A tryptophan on a short helix, next to an exposed strand edge, is the most distinctive residue of the binding site on the target, a STAS/SEC14 domain-containing protein from Pseudomonadota. Variants of a 94-residue minibinder against this site were each compared with the best design so far, called the baseline. All structures and binding effects described here were predicted by computation rather than measured in a laboratory.

Target sequence: MPIFLNAIQNPNSSLPVFLLDFSGEISQDAFDDWLIAMSDLLASEQSFALIYHSRTGLILPDNYRQIEAVWYKTHKESFFKYCKGLVRIVDDETQRQALDSPAFHKAWRVPYAVVLSLTEAKAWINTKIGAV

Starting binder sequence: GFDLDAGIAEARRKSRASGPDAVELRLPAELSADELDEVLSAADAPELIVNLFARLRPGGRRPISVYSAWEVARRHRDRMPVTLNIYPGDDPDS

In the starting model, binder strand 3 paired with the target's strand edge through backbone hydrogen bonds from L84 to target A7 and from I86 to target L5. On binder helix 3, V66, Y67 and W70 covered a largely nonpolar patch that included target P16, F18 and L41. All substitutions below were made in the binder.

## Variant 1: Y87L

Predicted affinity for the Y87L variant stayed about the same. On strand 3, tyrosine had rested against target I3 and F4, whereas leucine reached only F4. The aromatic ring and its I3 contact therefore appeared dispensable, although the baseline kept Y87.

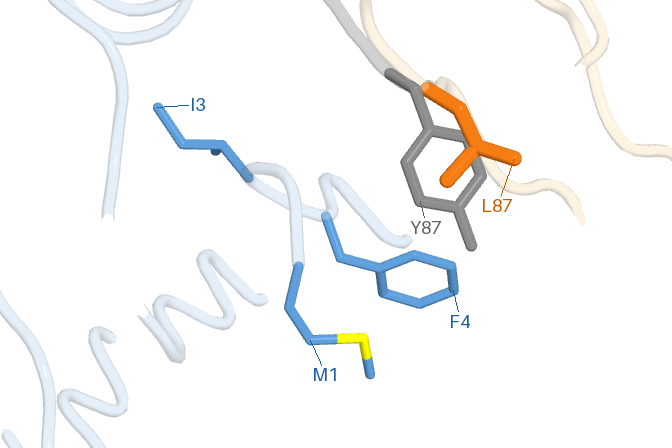
Y87L near target M1, I3 and F4, with the old side chain in gray, the new one in orange and target residues in blue. Dashes in these pictures mark polar contacts in a single prediction; the description keeps to bonds found in a majority of the models.

## Variant 2: T83D

In terms of binding, T83D presumably left the binder on par with the baseline. This strand 3 threonine only grazed target N6, and the aspartate could not be placed reliably. The substitution was not retained.

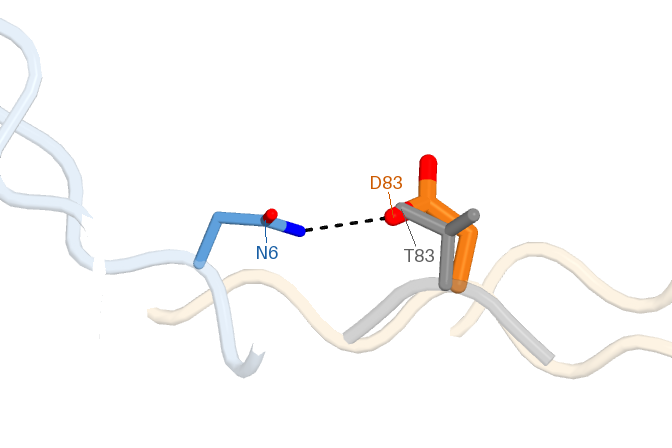
T83D beside target N6.

## Variant 3: W70L

The binder with W70L was a weaker predicted hit than the baseline. From helix 3, tryptophan had spanned target A7, P16 and F18. The position of the leucine was uncertain, but a smaller side chain probably could not cover as much of this nonpolar surface. W70 was kept.

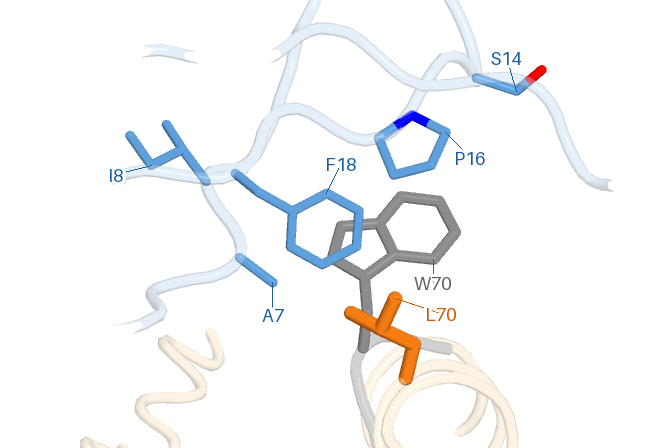
W70L with target A7, S14, P16 and F18.

## Variant 4: N85Y

Computed affinity was essentially unchanged by N85Y. The strand 3 asparagine had touched target F4 and hydrogen-bonded to N6, while the tyrosine had no well-defined placement. The contacts did not explain this tolerance, and N85 remained.

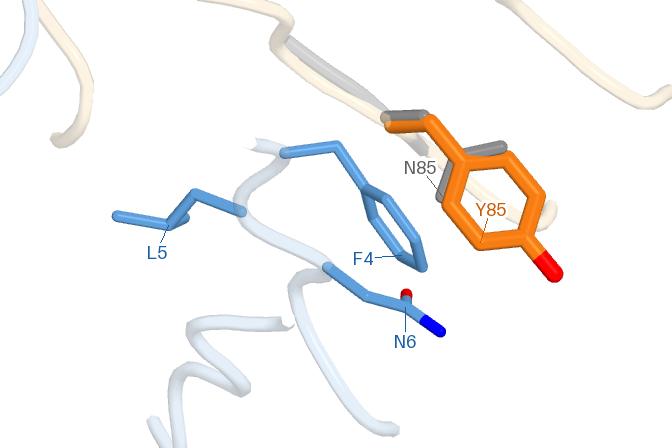
N85Y alongside target F4, L5 and N6.

## Variant 5: P92L

P92L was expected to bind about as well as the baseline. The loop proline made only marginal contact with target M1, and the model left the leucine's position unresolved. This peripheral site seemed to contribute little, and proline stayed.

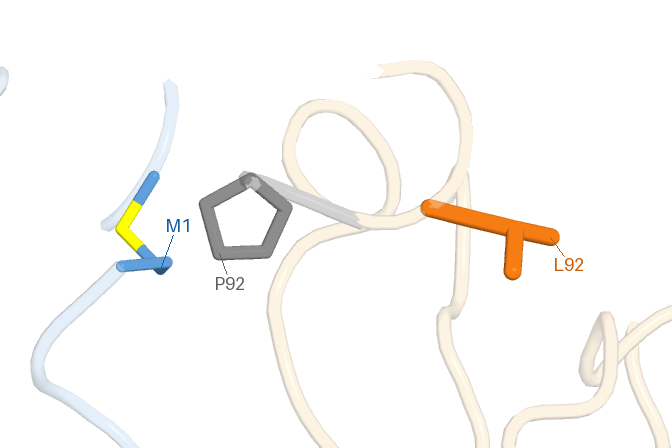
P92L near target M1, with the variant overlaid on the earlier design's pose.

## Variant 6: A54W

A54W gave a far stronger predicted hit than the baseline. Alanine on strand 2 had made no steady contact with the target, but tryptophan reached I36 and A37 on the target helix. Burial of these nonpolar side chains under the broad indole ring probably accounted for the gain, even though binder L84 lost its packing against target A7. This variant became the baseline.

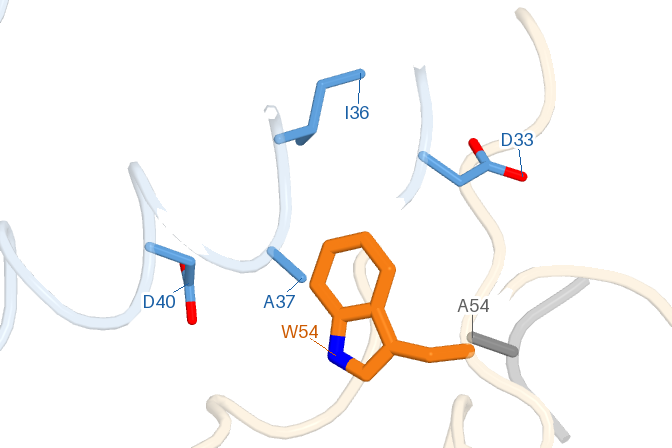
A54W with target D33, I36, A37 and D40.

## Variant 7: Y67P

Predicted affinity fell sharply with Y67P. Tyrosine on helix 3 had contacted target P16, S44 and Q46, whereas proline touched L41 and S44. Binder V66 also lost target L41, and added packing of binder R77 on target Q9 and binder N85 on target F4 did not compensate. Proline lacks the amide hydrogen needed for helical hydrogen bonding, so it may have distorted the helix as well as removing the aromatic surface. It was rejected.

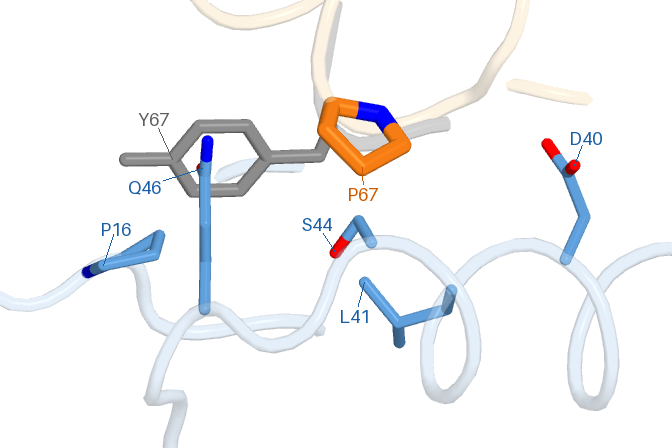
Y67P among target P16, L41, S44 and Q46.

## Variant 8: Y67F

For binding the target, Y67F was presumably inferior to the baseline. Phenylalanine preserved the contacts with target P16, S44 and Q46 and added F18 and L41, while binder L84 regained its packing on target A7. These contacts did not explain the decline. The missing hydroxyl might have suited the polar S44 and Q46 in this design, but no hydrogen bond was identified. Y67 was kept.

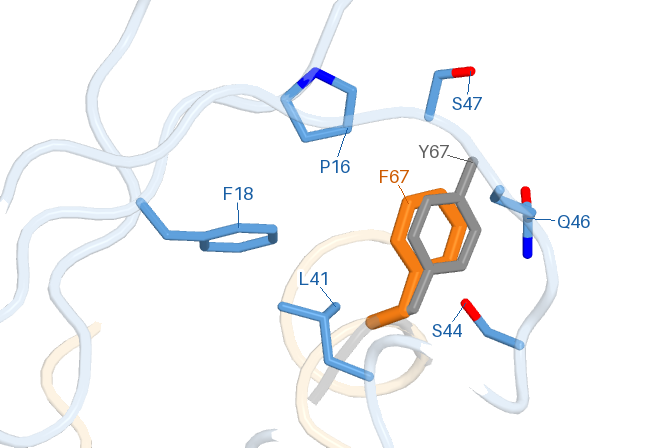
Y67F with target P16, F18, L41, S44 and Q46.

## Variant 9: R77L

The binder with R77L was a stronger computed hit than the baseline. Arginine on helix 3 had hydrogen-bonded to target Q9, and leucine packed against that residue instead. Elsewhere, binder R74 gained a hydrogen bond to the backbone of target N10, and binder L84 packed on target A7. A compact nonpolar side chain may have let the helix settle better against this target loop. R77L was carried forward with A54W.

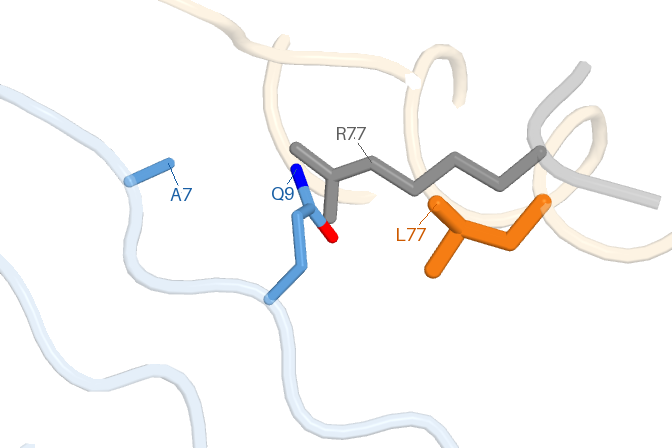
R77L beside target A7 and Q9.

## Variant 10: P88F

Predicted affinity rose substantially with P88F. Proline on strand 3 had contacted target I3 and D33. Phenylalanine kept both, reached W34 and A37, and formed a backbone hydrogen bond with I3. Binder W54 also gained contact with target D33, while binder V66 lost target L41.

The substitution plausibly helped in two ways, supplying a backbone amide hydrogen to extend the strand pairing and a ring to fill the space between the target's strand and helix. P88F joined A54W and R77L in the baseline.

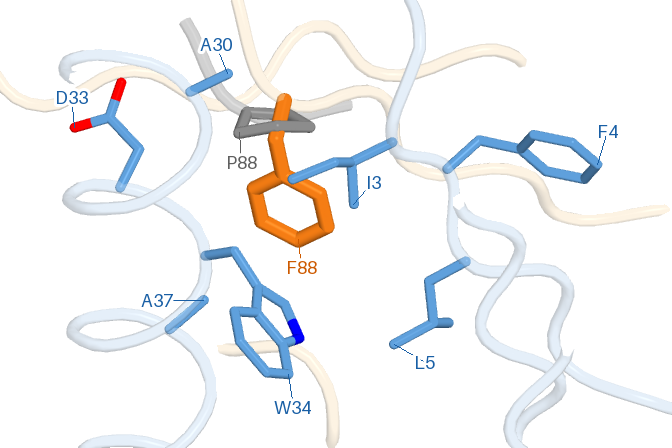
P88F with target I3, D33, W34 and A37.

## Variant 11: W54Y

In modelled binding, W54Y was on par with the baseline. Tyrosine retained target D33 and A37 but lost I36, and binder L56 gained packing against D33. Either large aromatic residue seemed able to cover this face of the target helix from strand 2. W54 was retained.

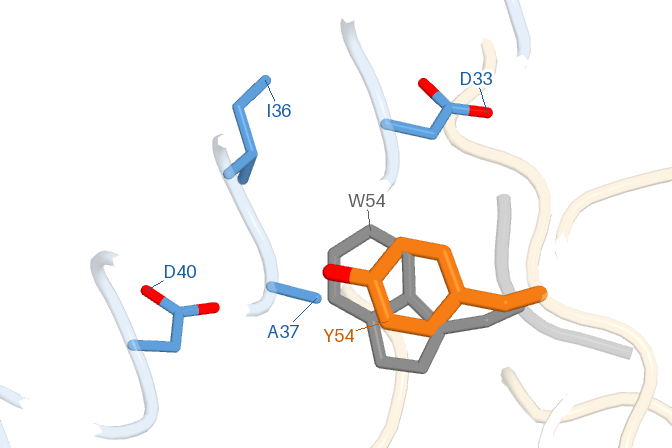
W54Y against target D33, I36, A37 and D40.

## Variant 12: F88W

F88W yielded a predicted hit comparable to the baseline. Tryptophan preserved the backbone hydrogen bond to target I3 and all the packing of phenylalanine, and also touched target F4, L5 and A30. The wider reach brought no clear benefit, suggesting that phenylalanine already filled the useful space. F88 stayed.

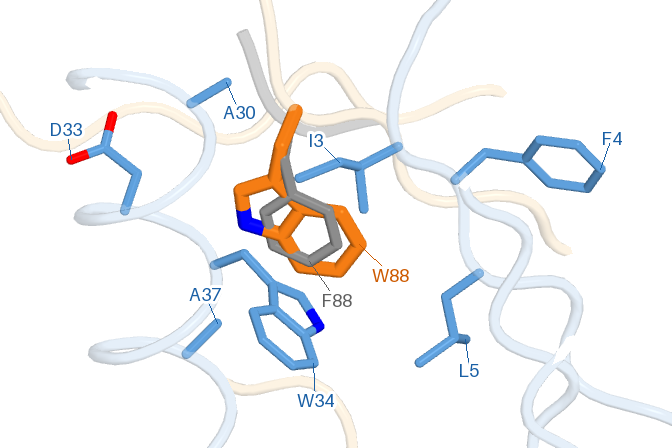
F88W among target I3, F4, L5, A30, D33, W34 and A37.

## Variant 13: I86M

Predicted affinity held steady with I86M. Both residues packed against target L5 and made the same backbone hydrogen bond to it, consistent with a strand 3 position that accepts different nonpolar shapes. The baseline kept isoleucine.

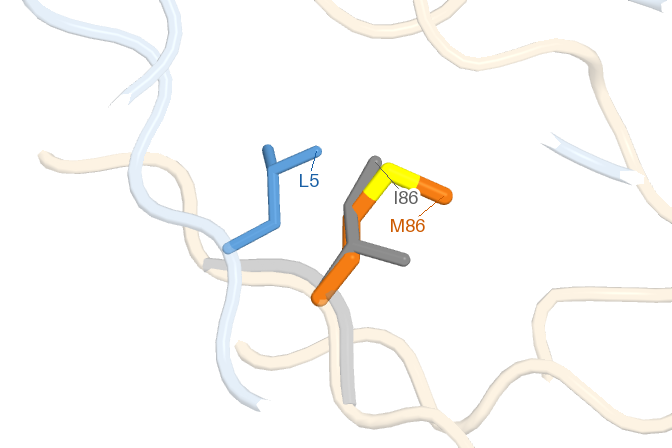
I86M next to target L5.

## Variant 14: Y67F

Y67F, now made in the baseline containing R77L and P88F, presumably left binding about level. Tyrosine and phenylalanine both contacted target P16, S44 and Q46 from helix 3. Because the same substitution had been unfavorable earlier, any value of the hydroxyl appeared to depend on the surrounding interface. Y67 was again retained.

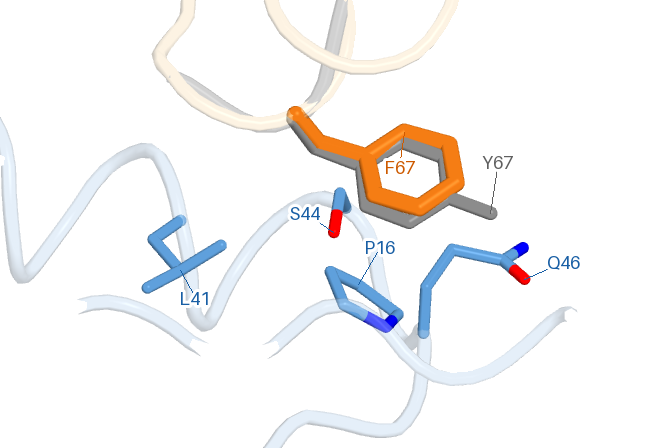
Y67F beside target P16, L41, S44 and Q46.

## Variant 15: T83N

The binder with T83N was computed to be a similar hit to the baseline. Asparagine on strand 3 formed a hydrogen bond with target N6, which threonine had scarcely touched. Such a bond may do little more than replace bonds to water, and the substitution was not adopted.

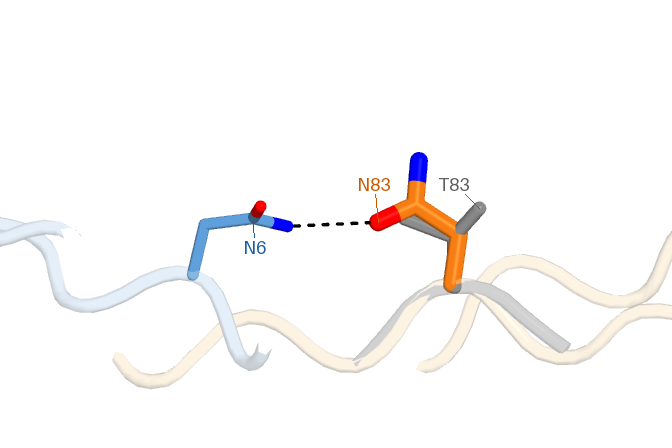
T83N with target N6.

## Variant 16: D91L

Expected affinity was about the same after D91L. Neither aspartate nor leucine made persistent contact with the target from this loop, which probably explained why removing the charge mattered little. The baseline was unchanged.

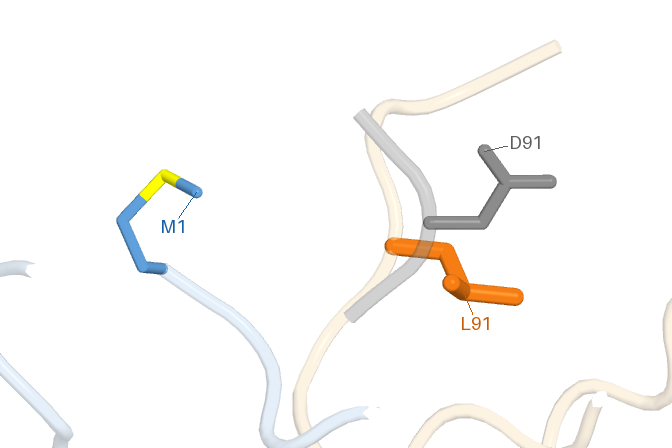
D91L and target M1.

## Final design and interface preferences

The best design combined A54W, R77L and P88F. It was predicted to bind far better than the starting binder, and its interface was modelled with confidence.

Final binder sequence: GFDLDAGIAEARRKSRASGPDAVELRLPAELSADELDEVLSAADAPELIVNLFWRLRPGGRRPISVYSAWEVARRHLDRMPVTLNIYFGDDPDS

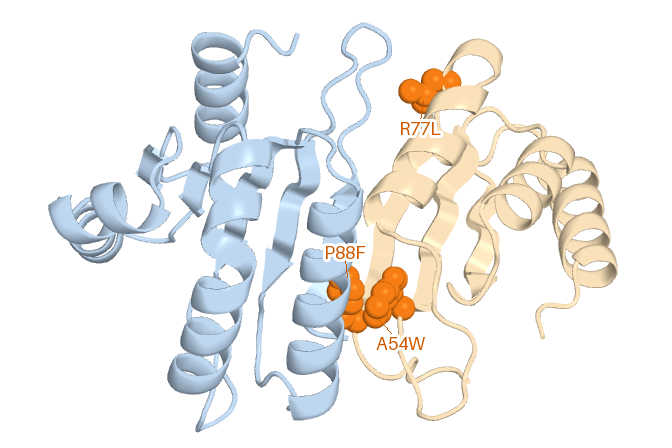
The final complex, with the target in pale blue, the binder in pale orange and the side chains that differ from the start as orange spheres.

The predictions favored a binder that paired with the target's strand edge and placed large nonpolar side chains on the neighboring surfaces. Binder L84, I86 and F88 supplied the backbone pairing with target A7, L5 and I3. The largest gains came from aromatic residues facing the target helix, with phenylalanine or tryptophan suiting position 88 beside target W34, and tryptophan or tyrosine suiting position 54 over target A37.

On binder helix 3, the predictions favored tryptophan at position 70 against target P16 and F18, an aromatic ring at 67, where tyrosine was the safer choice, and leucine at 77 against target Q9. Binder R74 hydrogen-bonded to the target loop backbone and binder R62 formed a salt bridge with target D40, although neither position was varied.

The changes to avoid were proline at binder position 67 and shrinking W70 to leucine, along with leaving alanine at 54 or proline at 88. The substitutions tried at binder positions 83, 85, 86, 87, 91 and 92 made little difference to predicted binding.